# Shaping a minibinder to an abalone adhesion receptor

The surface this binder covers has two parts: a largely hydrophobic helix at the target's N terminus, and a neighbouring patch of strands and loops that mixes nonpolar and charged groups. The target is the adhesion G-protein coupled receptor V1-like protein of Haliotis, or possibly one domain of it.

Target sequence: MKATCVCILAAIIAIKADQAEGNRESVFIHFERYAVNEGDPGAVARVRVDRVGLANRRTTVSYSLLEDTATAGDDFDGIPGTVTFEADERTQYIRIPIFDDSELESNEMFEVRLDHTDNGSLGETRQVAVYIMDDELKAYLQANQR

Starting binder: SKPMLRMMIAMTEIMIEMVEEMIEALRTLRRTGKLVISPPALIPLQVLIRKIKKKYPGYSEPMIIEYGIDFLKDLRKDLKRTLRKLKKALGQ

The binder has 92 residues and three helices. Helices 1 and 2 lie mainly against the target's helix, while helix 3 spans both parts of the site. All structures and outcomes here are computed, and none is measured. Each round is compared with the baseline, the best design up to that point.

## Along the target's strands and helix

Round 1 changes P to Q at position 62, in helix 3, and predicted affinity rises. Proline only rests against the target's H30. Glutamine hydrogen-bonds to that histidine and to the F31 backbone, and packs against both residues. Its amide offers donors that proline lacks, a plausible source of the gain. Q62 enters the baseline.

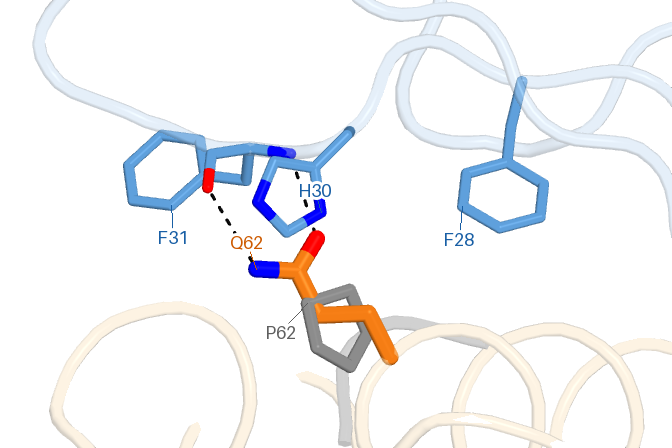
P to Q at position 62 beside the target's F28, H30 and F31, with the old side chain gray, the new one orange and target residues blue. Throughout, dashed lines are the polar contacts of just the one model drawn; the text counts only contacts that most of the models share.

Round 2 substitutes D to M at position 70, also in helix 3, which is predicted to be beneficial. Aspartate's hydrogen bond to the target's S26 gives way to packing against R24 and S26, and the binder's E66 gains a bond to the target's T125 backbone. A flexible, uncharged chain may suit this spot better than a short carboxylate. M70 is kept.

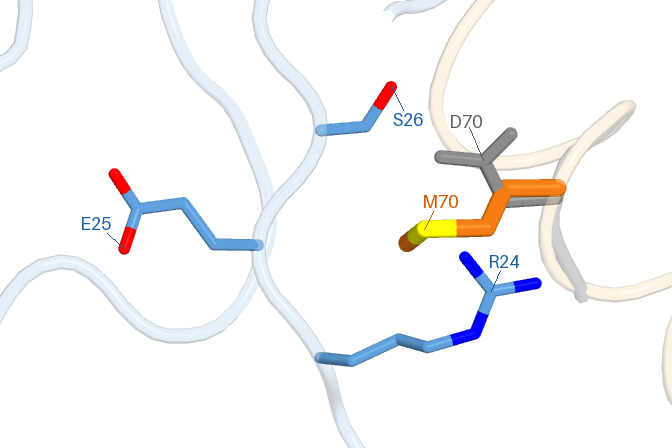
D to M at position 70, with the target's R24, E25 and S26.

In round 3, M to Y at position 15 of helix 1 is predicted to be neutral. Both side chains lie against the target's C5, I8 and L9, so the ring appears to add little on this hydrophobic face. Methionine stays.

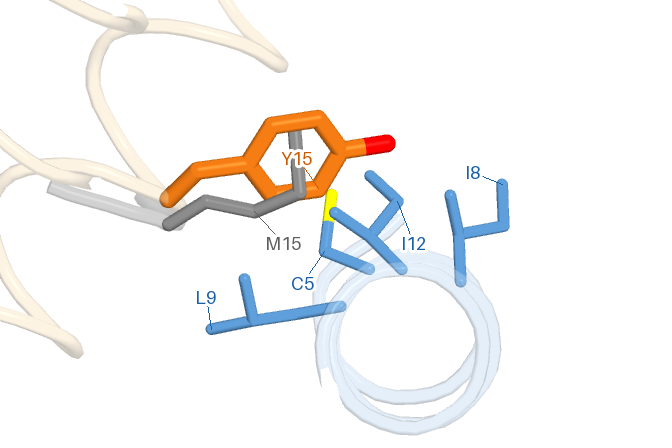
M to Y at position 15, with the target's C5, I8, L9 and I12.

## Around the target's F28, V52 and T125

Round 4 combines M to L at position 7 with E to P at position 66, and predicted affinity falls sharply. Leucine sits more firmly on the target's M1. Proline still touches the target's F28 but loses glutamate's hydrogen bonds to T125 and to the backbone of E124 and T125. It may also distort helix 3, making it the likelier culprit. Neither is kept.

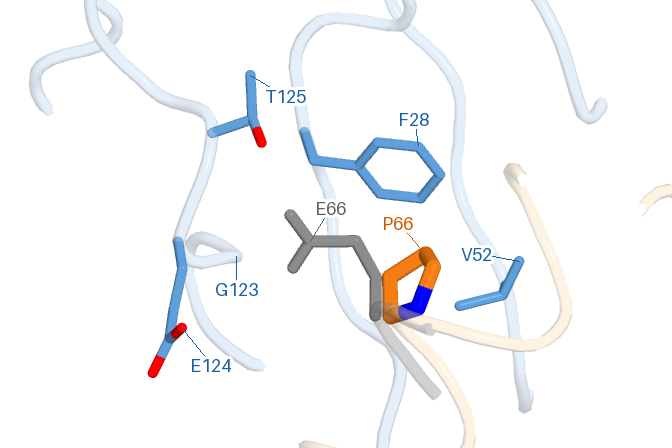
E to P at position 66, with the target's F28, V52 and G123 to T125.

Round 5 tests E to I at position 66 alone, and the predicted effect is negative. Isoleucine preserves the contact with the target's F28 but cannot hydrogen-bond to the E124 and T125 loop. Nonpolar packing seems insufficient here, and glutamate remains.

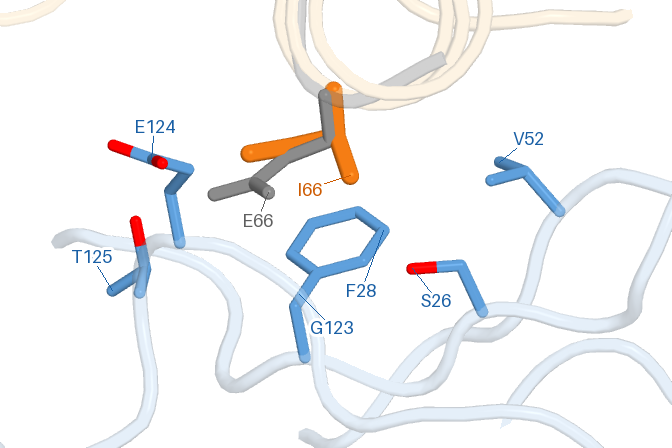
E to I at position 66, with the target's S26, F28, V52, E124 and T125.

Round 6 pairs M to W at position 22 with Y to T at position 59, and is expected to reduce affinity. In helix 1, tryptophan packs on the target's L9 and I13, which methionine only grazes. In the loop before helix 3, threonine hardly reaches the target's V52, whereas tyrosine lies against V52 and R90 and hydrogen-bonds to R90 and the G53 backbone. Losing that reach may outweigh the added packing, though the effects are not separated. The pair is dropped.

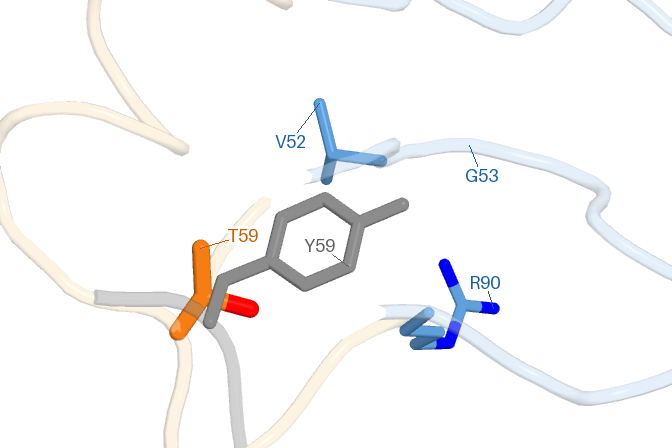
Y to T at position 59, with the target's V52, G53 and R90.

In round 7, E to R at position 66 and K to G at position 73 are together predicted to be deleterious. Arginine retains some hydrogen bonding to the target's loop, but not to the T125 backbone. Glycine gives up lysine's salt bridge with the target's E124 and may loosen helix 3. Either could contribute, and the baseline stands.

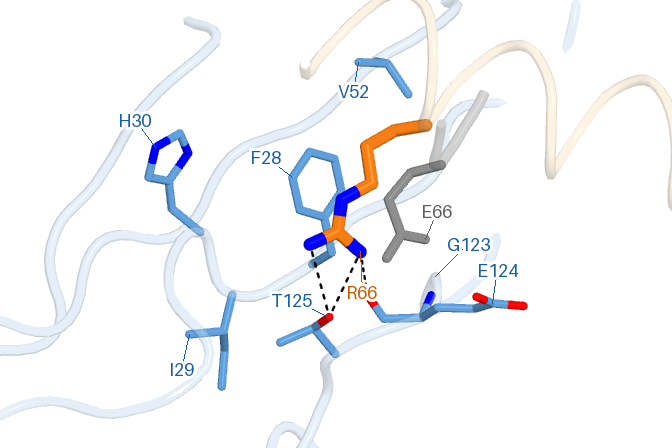
E to R at position 66, with the target's F28, V52, E124 and T125.

Round 8 makes Q to A at position 62 and M to D at position 70, and predicted affinity falls. Alanine loses the packing and backbone bond at the target's F31, while aspartate again trades packing for a bond to S26. The binder's E66 also loses its bonds to the target backbone. The result agrees with rounds 1 and 2, and Q62 and M70 stay.

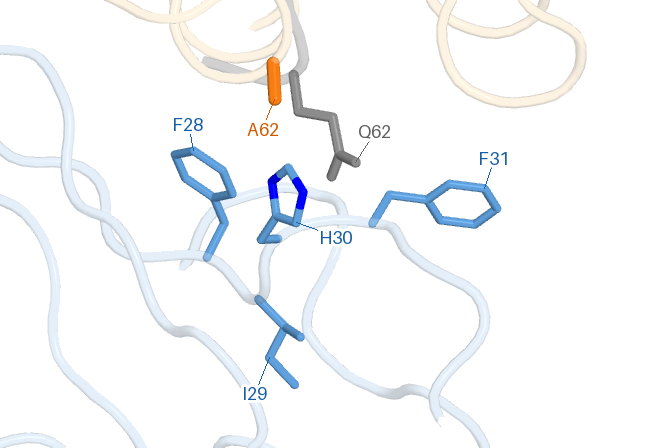
Q to A at position 62, with the target's F28, I29, H30 and F31.

Round 9 joins E to R at position 66 with F to W at position 71, a pair predicted to be damaging. Tryptophan covers the target's I13, K16 and A17, as phenylalanine does. Arginine bonds to the target's T125 but no longer to the loop backbone. That loss looks the likelier cause, since a carboxylate can accept backbone NH bonds and arginine's side chain cannot. Both are discarded.

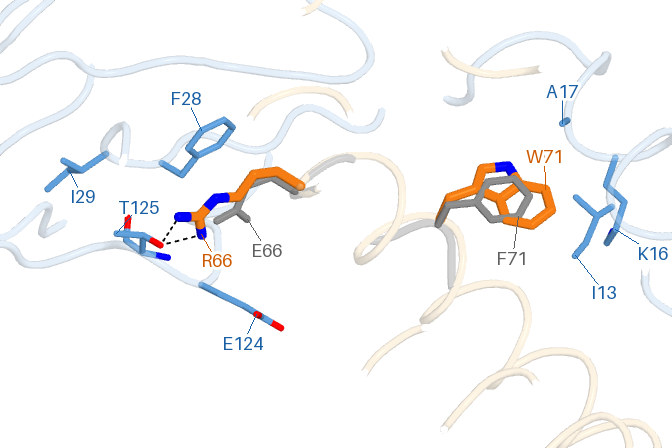
E to R at position 66 and F to W at position 71, with the target's I13, K16, A17, F28, E124 and T125.

## The polar surfaces of helices 1 and 3

Round 10 brings R to T at position 30 and M to Q at position 63, which together are expected to enhance affinity. Threonine gives up arginine's salt bridge with the target's E124. Glutamine keeps methionine's contacts with the target's F28 and V52, but not D50. Meanwhile the binder's Q62 gains packing on the target's F28 and a bond to the I29 backbone. That adjustment may explain the gain, but neither substitution can be credited alone. Both join the baseline.

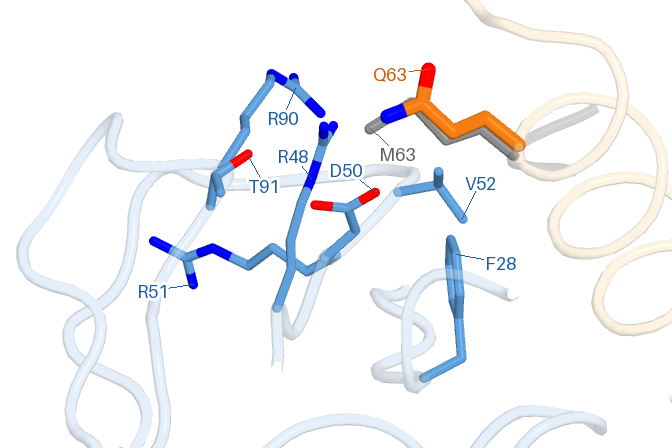
M to Q at position 63, with the target's F28, R48, D50, V52 and R90.

In round 11, Q to A at position 63 leaves predicted affinity about level. Alanine scarcely touches the target's F28 and V52, suggesting that glutamine's packing there contributes little. Q63 is retained.

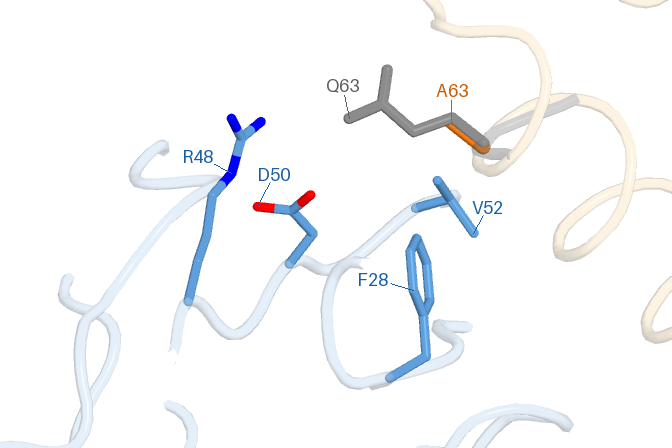
Q to A at position 63, with the target's F28, R48, D50 and V52.

Round 12 makes I to V at position 69 and D to N at position 74, and the pair is predicted to be tolerated. Valine still meets the target's E124. Uncharged asparagine loses the salt bridge with the target's K16, perhaps cheaply because the binder's D78 also pairs with that lysine. The baseline is unchanged.

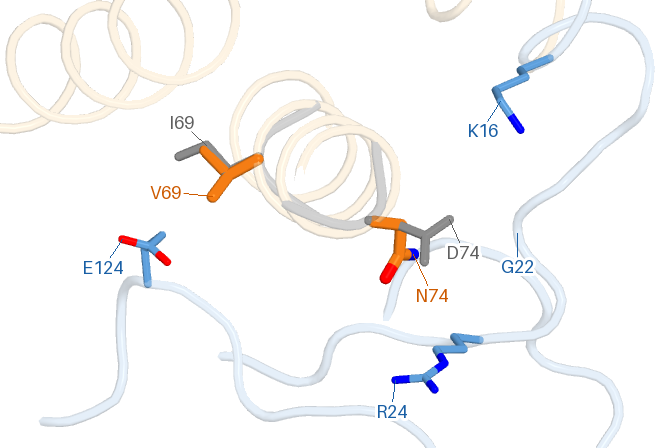
I to V at position 69 and D to N at position 74, with the target's K16, R24 and E124.

For round 13, P to E at position 3, the predicted effect is negligible. Neither residue makes lasting contact with the target from the start of helix 1, and proline stays.

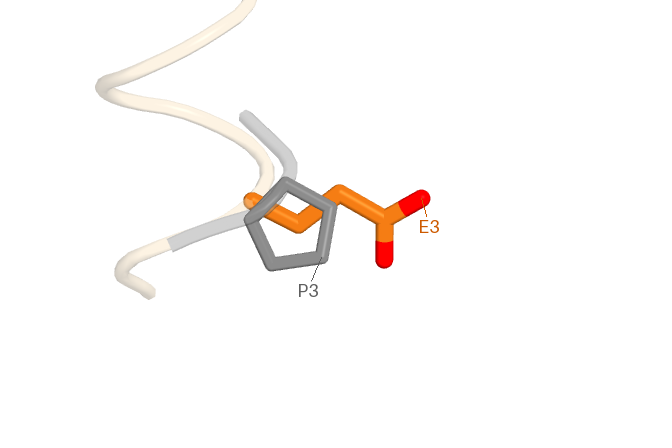
P to E at position 3, with no target residue near enough to draw.

Round 14, K to Y at position 73, is predicted to be neutral. Tyrosine loses the salt bridge with the target's E124 but also removes a positive charge near the target's R126, and these effects may offset each other. Lysine is kept.

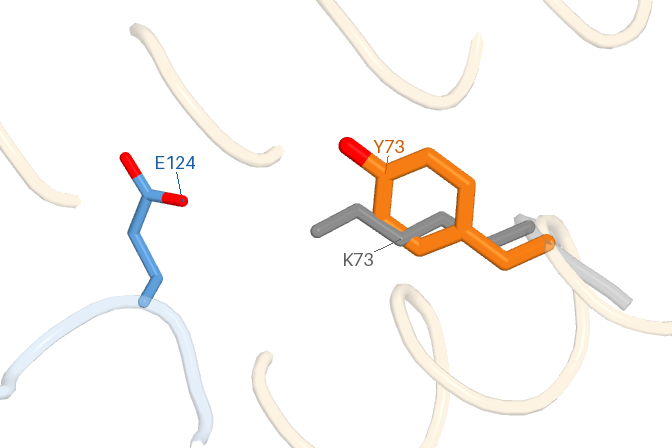
K to Y at position 73, with the target's E124.

## The target's N-terminal helix

Round 15 couples K to L at position 51 with Y to E at position 67, and predicted affinity drops. In helix 2, leucine adds packing on the target's I13 but loses the salt bridge with D18, and the binder's K55 releases the target backbone at A17 and Q19. In helix 3, glutamate still touches the target's V52 and hydrogen-bonds to the G53 backbone, but lacks tyrosine's broad ring. Either change could be responsible, and neither is adopted.

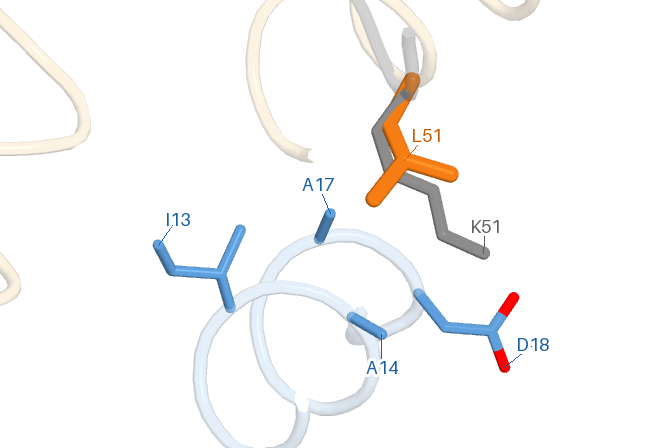
K to L at position 51, with the target's I13, A14, A17 and D18.

In round 16, M to V at position 22 barely moves predicted affinity. Methionine only brushes the target's L9 and I13 in this baseline, so the shorter valine probably has little to lose. Methionine remains.

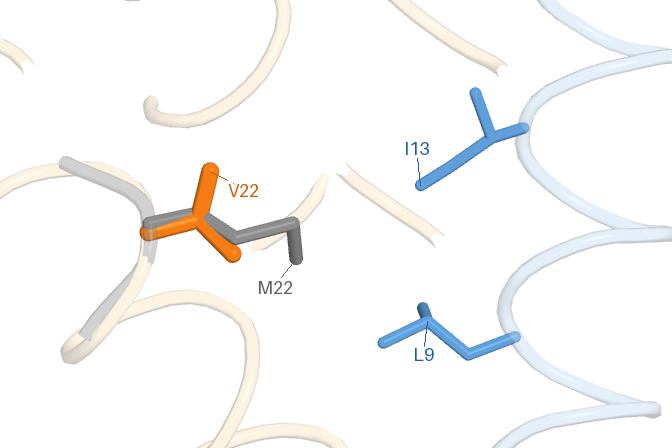
M to V at position 22, with the target's L9 and I13.

Round 17 changes I to V at position 14, which is predicted to be tolerated. Valine stays against the target's C5 but no longer reaches M1, apparently a minor contact. The baseline keeps isoleucine.

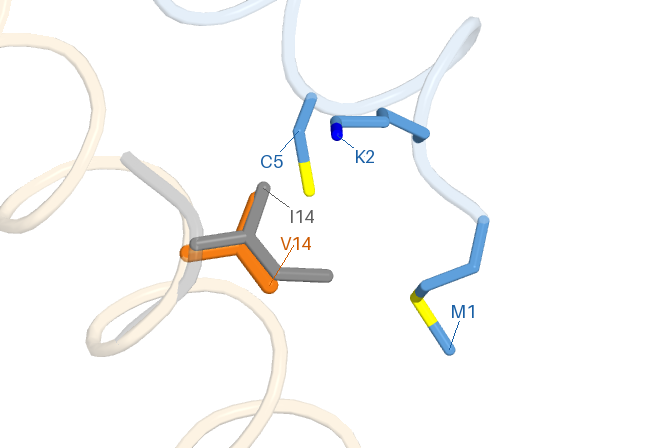
I to V at position 14, with the target's M1, K2 and C5.

## The whole interface

The best design is the one from round 10, carrying T30, Q62, Q63 and M70. It is predicted to bind far better than the starting binder, and its interface is modelled with confidence.

Final binder: SKPMLRMMIAMTEIMIEMVEEMIEALRTLTRTGKLVISPPALIPLQVLIRKIKKKYPGYSEQQIIEYGIMFLKDLRKDLKRTLRKLKKALGQ

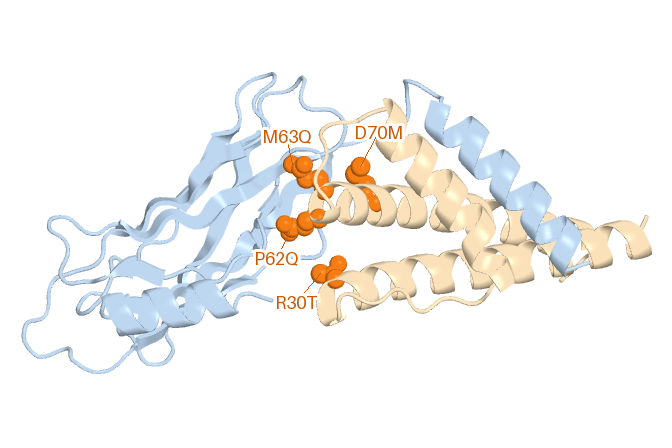
The final complex, with the target pale blue, the binder pale orange and the side chains that differ from the start as orange spheres.

The predictions favor a binder that covers the target's helix with nonpolar side chains, here M11, M15, M18, V19, I43, P44, V47, L48, F71 and L75, though most of these are not varied. Against the strands and loops, they favor glutamine at binder position 62 to bond with the target backbone at I29 and F31, glutamate at 66 to engage the E124 and T125 loop, and methionine over aspartate at 70.

The binder's Y59, K51 and Y67 seem worth preserving, although each is replaced only as part of a pair, and T30 and Q63 are supported only together. Binder positions 3, 14, 15, 22, 63, 69, 73 and 74 show some latitude. The changes to avoid, on these predictions, are proline, isoleucine and probably arginine at 66, and side chains at 62 that cannot hydrogen-bond to the target's backbone.